# Nanobody substitutions against a DUF7673 domain-containing protein

The target was a DUF7673 domain-containing protein from Betaproteobacteria.

Target sequence: MTENPNAGAAALPPAMQAPMVSSHPDPEVRAAFNRMYEERARREAERPKVDAEGREALGRLFKVAQSDTGQARRVAAFLLGCYNGERFPFDLTDFRGLDYGLFDDCLLVLRMDYQPRQEVHRYFDQGGLRFEQLAKDHGLTDVYKLRRELDDLRAGRGPG

Starting nanobody, numbered sequentially along the chain: QVQLQESGGGLVQAGGSLRLSCAASEHSYAISFVGWFRQAPGKEREFVAAIKLSSGSTYYADSVKGRFTISRDNAKRTQYLQMSSLKPEDTAVYYCAASLARRLWYNAEQWDYWGQGTQVTVSS

In silico complex, binder last:
Amino acid sequence: MTENPNAGAAALPPAMQAPMVSSHPDPEVRAAFNRMYEERARREAERPKVDAEGREALGRLFKVAQSDTGQARRVAAFLLGCYNGERFPFDLTDFRGLDYGLFDDCLLVLRMDYQPRQEVHRYFDQGGLRFEQLAKDHGLTDVYKLRRELDDLRAGRGPG
Amino acid sequence: QVQLQESGGGLVQAGGSLRLSCAASEHSYAISFVGWFRQAPGKEREFVAAIKLSSGSTYYADSVKGRFTISRDNAKRTQYLQMSSLKPEDTAVYYCAASLARRLWYNAEQWDYWGQGTQVTVSS
Repeated sequence: MTENPNAGAAALPPAMQAPMVSSHPDPEVRAAFNRMYEERARREAERPKVDAEGREALGRLFKVAQSDTGQARRVAAFLLGCYNGERFPFDLTDFRGLDYGLFDDCLLVLRMDYQPRQEVHRYFDQGGLRFEQLAKDHGLTDVYKLRRELDDLRAGRGPG
Repeated sequence: QVQLQESGGGLVQAGGSLRLSCAASEHSYAISFVGWFRQAPGKEREFVAAIKLSSGSTYYADSVKGRFTISRDNAKRTQYLQMSSLKPEDTAVYYCAASLARRLWYNAEQWDYWGQGTQVTVSS
């Protein structure tokens, strides 16, 4: 598991590997590390199902996001938040505007993306282009683009 | 479509220095990371260094920490890899890359745009 060494949900650091845990002198520390190891093993065993359900839900959500309904924009905002939440912040209260099935699909995607094997856009052919177009189609605000345009105007480099 | 063009590769003596450059054909707000990978003969492509564009934070493979420095000129859309204290094991084809990914930046499979590569050879 080297796909995500920087993620908080990634594998335990080498100093926390099984040999150290099994030999720690404090029994409470040993028990805590053993519980973490067992939880990680359980989550690894669940991963194929979580990934399969998440991938299917991601596909369903993307189709909904491409529609013209009021649900579509909220679903698109959620998907762009998973894709890049720094550029496209997602307002969590927008979940309240989703039908139950769409909300459940969002949860399935979140479970998969908690310990991702790949970024959400990589599940789609030309996914980067497709996600960027989705954002454009719904007029979602790209915070970095807006900030840079503001900075350029302040420095006298704006479009004129 | 962002296109990446490397330059600066070549032959250098052990202990020497070399600077690689990589220019992007156009600006894209979608790019989260820019960086460098390398691939030695018979080995898998491995991570070398990256910059997260939003913060300027830098990341390095353990094998190059303290010897290599990545930098970025955002106005020129160019990243640089300054390599110092070069060793024969640094010999590889070096690829510049750009990624839309936010979290899986060390994983070559998650990088979206790649240069053609430039050879770096460190002789003993």

All structures and outcomes here were predicted by computer, and none was measured in a laboratory.

## Round 1: W105Y and Q110M

Together, the CDR3 substitutions W105Y and Q110M were predicted to strengthen binding over the starting design. Trp105 had made no steady contact, whereas Tyr105 lay against target Glu119 and hydrogen-bonded to it, a pairing that suits a hydroxyl and a carboxylate. Met110 kept Gln110's packing with target Gln118 but lost its bond to the Glu119 backbone. Binder Ser32, Ser54 and Arg103 also lost hydrogen bonds. Neither substitution could be credited alone, and the pair became the reference, the best design so far.

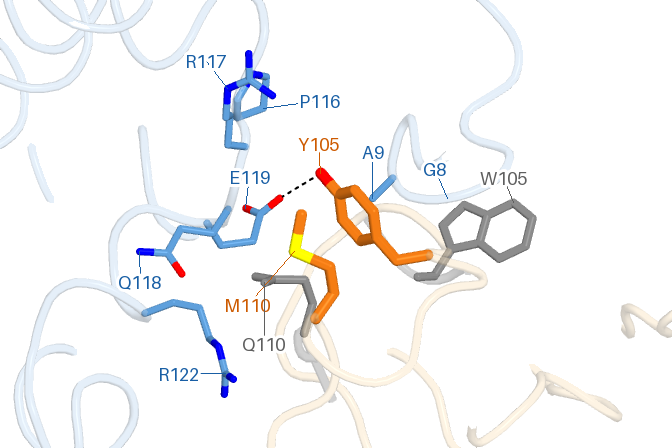
W105Y and Q110M, with old side chains gray, new ones orange and target residues, including Gln118 and Glu119, blue. These views use one predicted model apiece and draw its polar contacts as dashes; some don't hold up in repeat predictions, and the text doesn't count them.

## Round 2: R103Y

R103Y in CDR3 was predicted to be helpful and joined the reference. Neither side chain held a steady contact, so the benefit was probably indirect. The nanobody shifted, its Ser32 regained a hydrogen bond to target Asn84, and its Met110 settled against target Arg117.

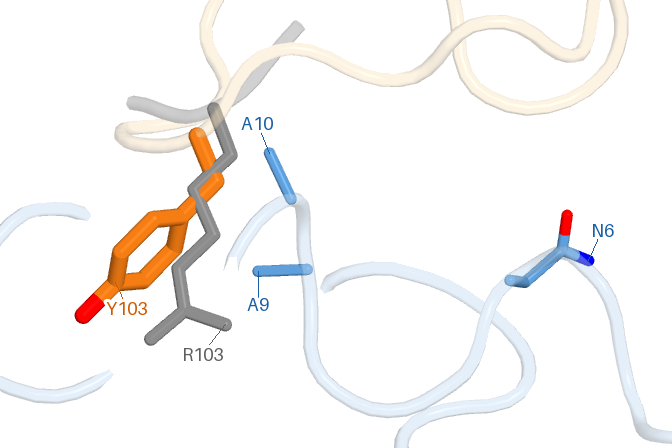
R103Y near target Asn6, Ala9 and Ala10.

## Round 3: Y29S and L104P

Combining Y29S in CDR1 with L104P in CDR3 was predicted to weaken binding. Tyr29 had rested against target Lys145 and Arg148, while the small serine only grazed target Arg87 and Asp142. Pro104 reached target Ala7, where leucine had lacked a partner, and the pose moved. Losing the aromatic ring may have mattered, as may stiffening CDR3. Both substitutions were dropped.

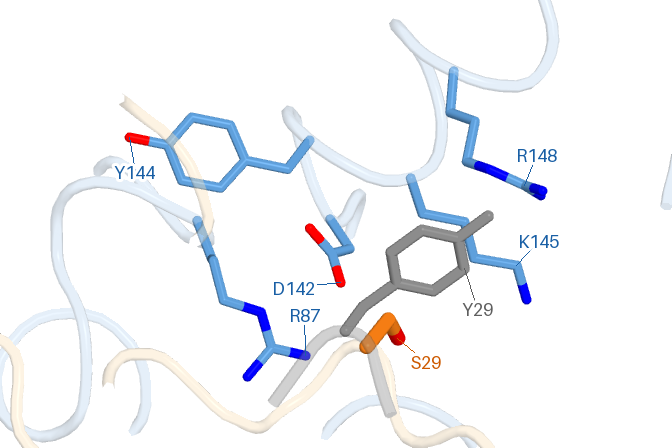
Y29S with target Arg87, Asp142, Lys145 and Arg148.

## Round 4: S54N and Y105V

S54N in CDR2 and Y105V in CDR3 were predicted to be very harmful together, so the reference stood. Ser54 had packed and hydrogen-bonded with target Tyr144. Tyr105 had lain against target Asn6, Ala9 and Glu119, with a bond to Glu119 that a valine side chain cannot form. The variant could not be placed reliably, leaving its contacts unknown.

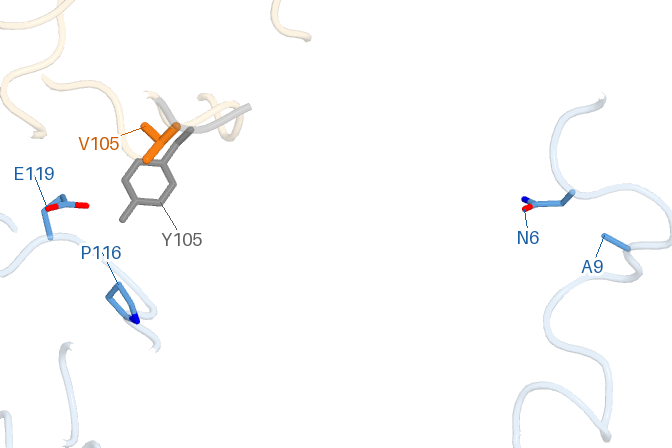
Y105V beside target Asn6, Ala9 and Glu119.

## Round 5: Y103D and Y105F

The CDR3 pair Y103D and Y105F was predicted to weaken binding greatly and was discarded. No dependable pose emerged. Phenylalanine lacked the hydroxyl for bonding to target Glu119. Although Tyr103 had no steady partner, adding negative charge there could also have contributed.

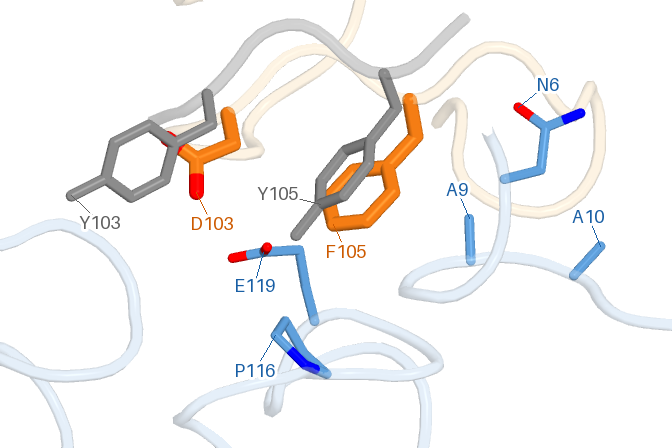
Y103D and Y105F with target Asn6, Ala10 and Glu119.

## Round 6: Y105G and N107P

With Y105G and N107P in CDR3, binding was predicted to weaken sharply, and neither was kept. Glycine removed the side chain that had engaged target Glu119, while proline replaced an asparagine that only brushed target Asn6. Both could have altered the loop's shape, but the pose was too uncertain to tell.

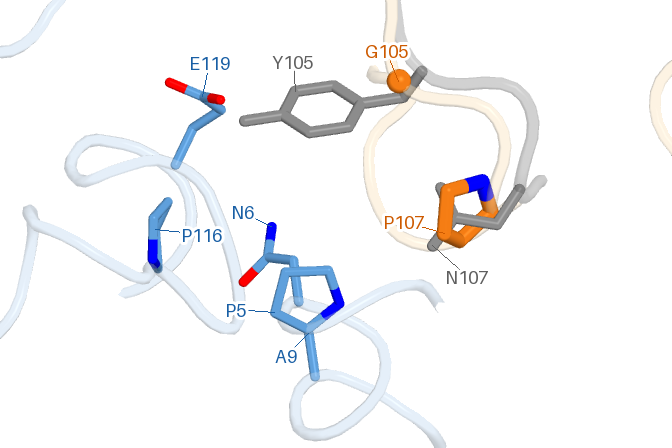
Y105G and N107P near target Pro5, Asn6 and Glu119.

## Round 7: Y29W

Y29W in CDR1 was predicted to be harmless, with no clear gain. Tryptophan leaned on target Lys145 and Arg148 as tyrosine had, suggesting that either aromatic face suited these long, positively charged side chains. The reference kept Tyr29.

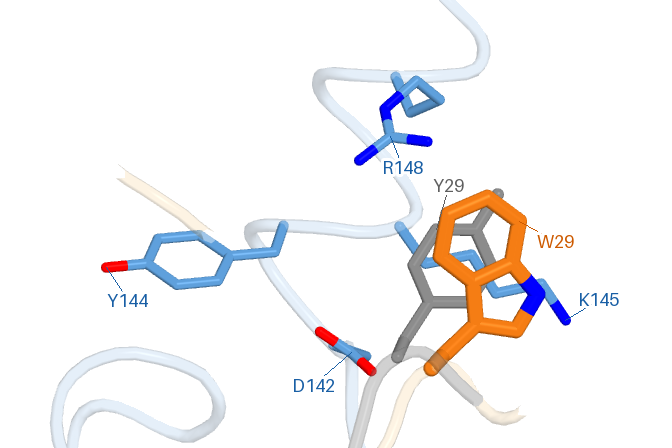
Y29W beside target Lys145 and Arg148.

## Round 8: Y105F and E109T

Pairing Y105F with E109T in CDR3 was predicted to be strongly harmful. The variant had no reliable pose and was set aside. Glu109 had made a backbone hydrogen bond with target Arg122, which threonine could in principle retain. Suspicion therefore fell on the missing Tyr105 hydroxyl, though Y105F had not been tested alone.

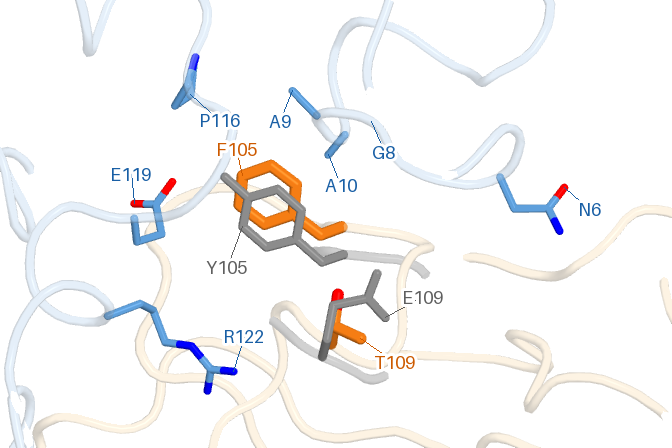
Y105F and E109T with target Glu119 and Arg122.

## Round 9: R102N

On its own, R102N in CDR3 was predicted to weaken binding. Asn102 packed against target Asn84 and Glu86 but lacked arginine's salt bridge to Glu86, a plausible cause. Binder Tyr29 also lost its packing with target Arg148, and binder Trp111 its backbone bond to target Arg122. Arg102 stayed.

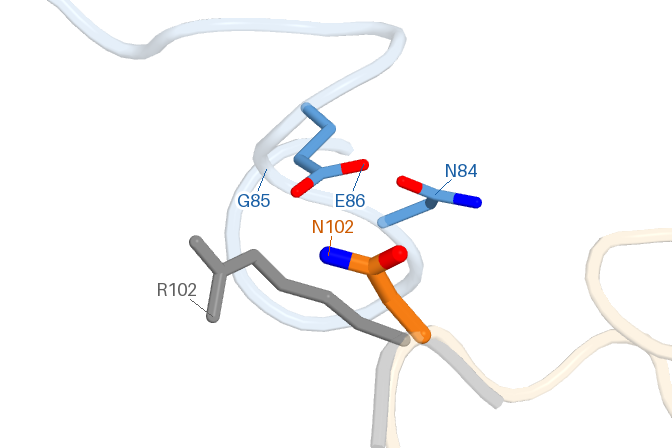
R102N beside target Asn84, Gly85 and Glu86.

## Round 10: S32R

The CDR1 substitution S32R was predicted to be very harmful and was rejected. Ser32 had hydrogen-bonded to target Asn84, whereas the variant found no convincing placement. A long, charged arginine may have been too large for this site.

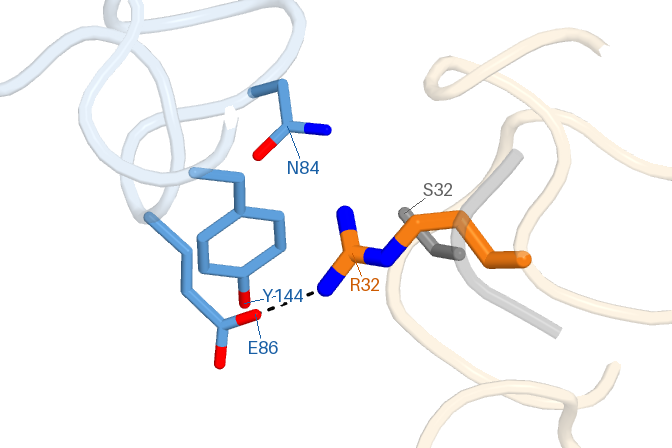
S32R near target Asn84, Glu86 and Tyr144.

## Round 11: Y105A and D112N

Y105A and D112N, both in CDR3, were predicted to weaken binding severely, leaving the reference unchanged. Asp112 had packed and hydrogen-bonded with target His121 and formed a salt bridge with target Arg122. The pair removed both that negative charge and the tyrosine facing target Glu119. The new pose was uncertain, and either loss could have been responsible.

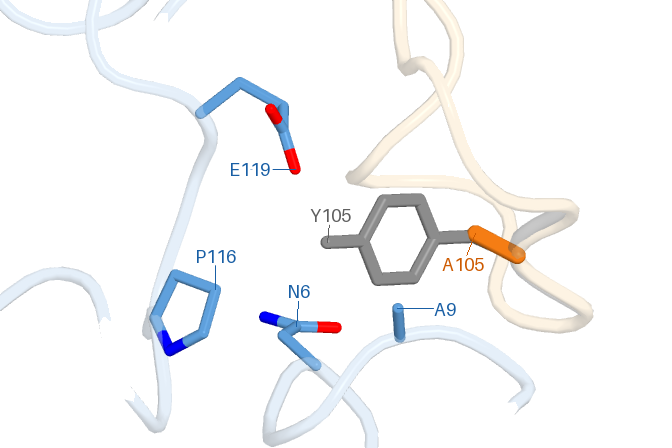
Y105A laid onto the earlier design's pose, with target Asn6, Ala9 and Glu119.

## Round 12: S32A and R102W

The combination of S32A in CDR1 and R102W in CDR3 was predicted to be highly harmful and was abandoned. Ala32 lost serine's hydrogen bond to target Asn84. Trp102 lay against target Asn84 and Glu86 without arginine's salt bridge, so added bulk apparently did not make up for the polar contacts.

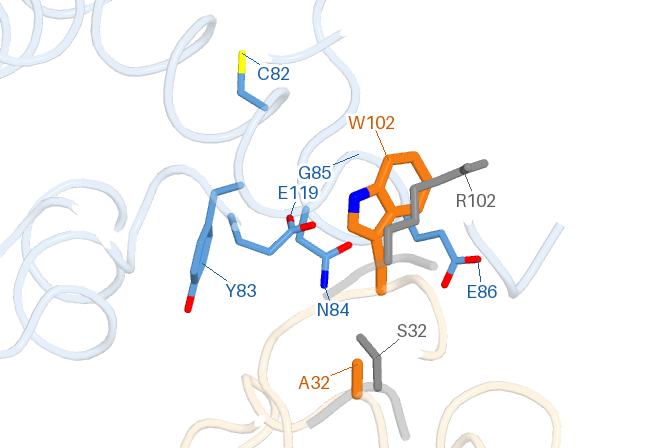
S32A and R102W with target Tyr83, Asn84 and Glu86.

## Round 13: A30M and S32P

The CDR1 pair A30M and S32P was predicted to strengthen binding and entered the reference. Ala30 had touched target Glu132, while the longer Met30 reached target Arg87 and Tyr144. Binder Tyr29 exchanged target Arg148 for Glu132. Pro32 only skimmed target Asn84, so serine's hydrogen bond was dispensable in this setting. Methionine's packing, proline's restraint of the loop, or both may have helped.

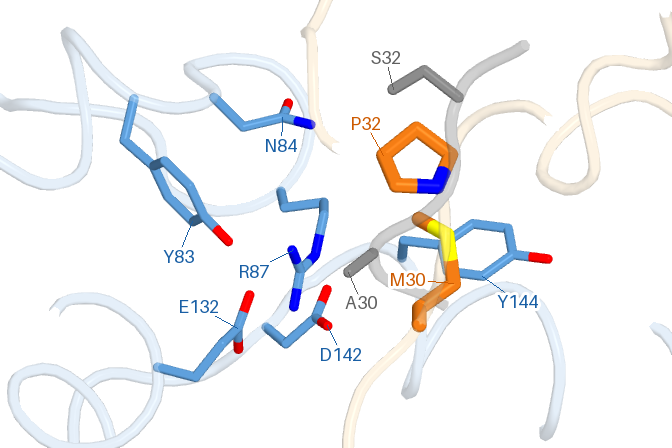
A30M and S32P with target Asn84, Arg87, Glu132 and Tyr144.

## Round 14: Y105D

Made alone, Y105D in CDR3 was predicted to be harmful. Tyrosine's packing and hydrogen bond with target Glu119 vanished, and aspartate found no steady partner, perhaps partly because like charges repel. Binder Met110 also lost a backbone bond to target Arg122. The reference retained Tyr105.

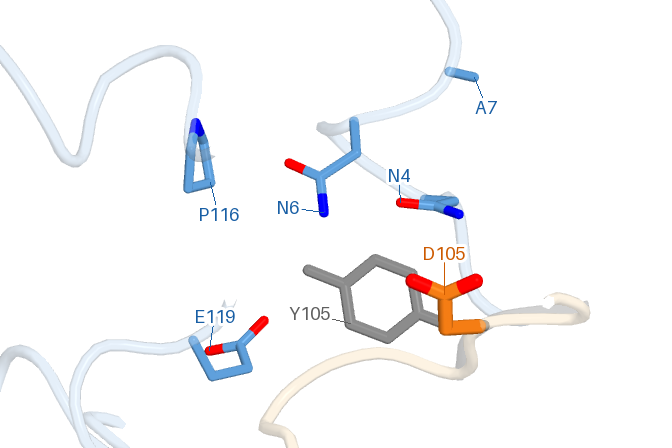
Y105D near target Asn6, Pro116 and Glu119.

## Round 15: F33Y and Y105L

F33Y in CDR1 with Y105L in CDR3 was predicted to weaken binding greatly, and both were dropped. The variant could not be positioned with confidence. Phe33 had made no steady contact, so losing tyrosine's bond to target Glu119 seemed the likelier cause, although the pair left that open.

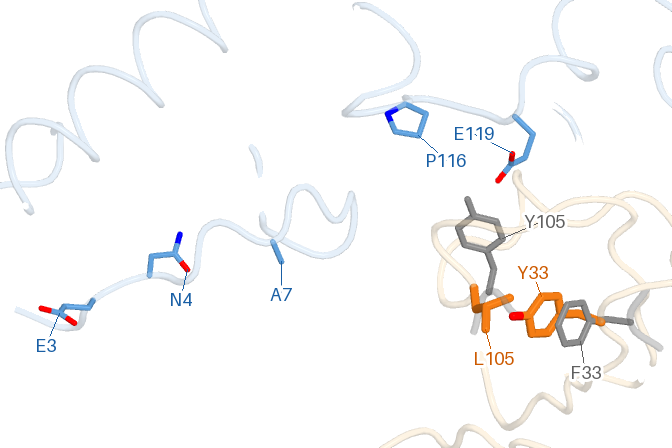
F33Y and Y105L with target Glu3, Pro116 and Glu119.

## Round 16: L100V and L104I

L100V and L104I in CDR3 were predicted to be harmless but no improvement, so the reference stood. Val100 kept leucine's packing with target Tyr83 and His121, lost target Gly128 and gained a backbone bond to target Asn84. Ile104 rested on target Glu3, which Leu104 had only grazed, while binder Met110 lost its backbone bond to target Arg122. Gains and losses appeared to cancel.

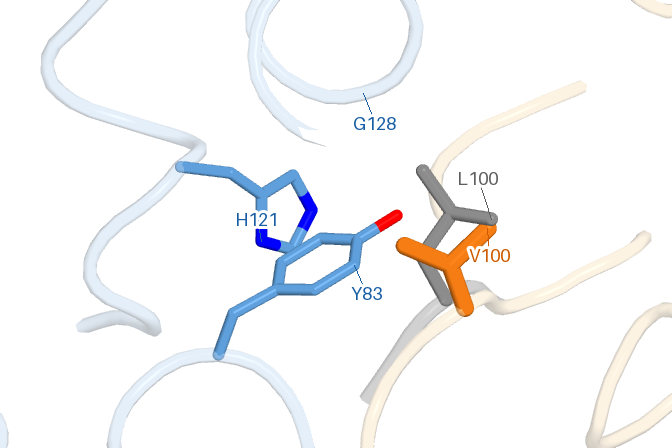
L100V beside target Tyr83, His121 and Gly128.

## Round 17: F33L and L104F

Together, F33L in CDR1 and L104F in CDR3 were predicted to be harmful and were not adopted. Binder position 33 still lacked a steady partner, and position 104 traded a faint touch on target Glu3 for one on Pro5. Binder Ser54 gained a hydrogen bond to target Glu86, while binder Arg102 lost packing with target Asn84. These contacts did not clearly explain the result.

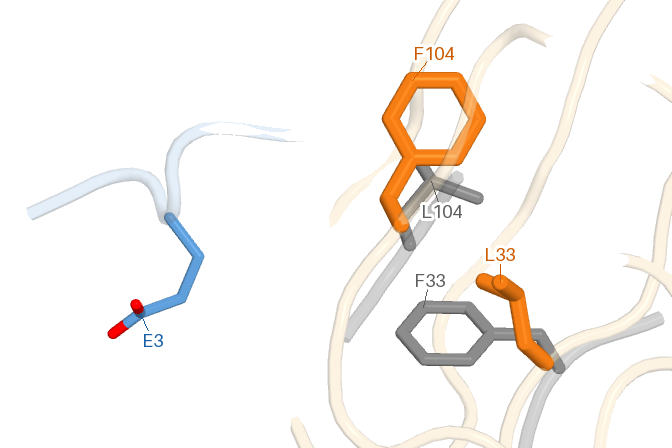
F33L and L104F with target Glu3.

## The best design

The best design came from round 13 and carried A30M, S32P, R103Y, W105Y and Q110M. Together these were predicted to strengthen binding greatly over the start, with a confidently modelled interface.

Final sequence: QVQLQESGGGLVQAGGSLRLSCAASEHSYMIPFVGWFRQAPGKEREFVAAIKLSSGSTYYADSVKGRFTISRDNAKRTQYLQMSSLKPEDTAVYYCAASLARYLYYNAEMWDYWGQGTQVTVSS

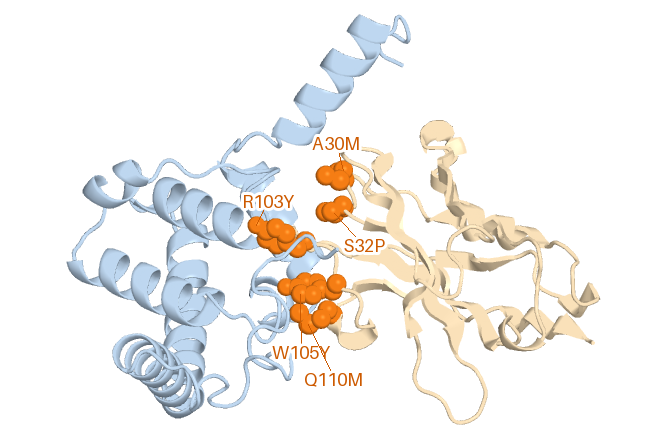
The whole final complex, with the target pale blue, the binder pale orange and side chains that differ from the start as orange spheres.

## What this target wanted from a binder

The predictions favored a CDR3 anchored on the target stretch from Gln118 to Arg122. The most consistent preference was for binder Tyr105, whose ring and hydroxyl suited target Glu119. Every variant that replaced it fared worse, although only Y105D did so in isolation. Binder Asp112 supplied an acidic partner for target His121 and Arg122, and binder Glu109, Met110 and Trp111 added backbone bonds to that arginine.

Elsewhere in CDR3, leucine or valine at position 100 suited target Tyr83 and His121. Tyrosine was favored over arginine at 103, where it ended up against target Glu3 and Pro5. Arginine was favored at 102, beside target Asn84 and Glu86, although in the final model it only packed there and binder Lys52 supplied the salt bridge to Glu86.

In CDR1, the predictions favored an aromatic residue at 29 and the combination of a compact Pro32 with Met30, which reached target Arg87 and Tyr144. They argued against arginine at binder position 32, against removing the charge at 102 or, less certainly, at 112, and above all against giving up Tyr105.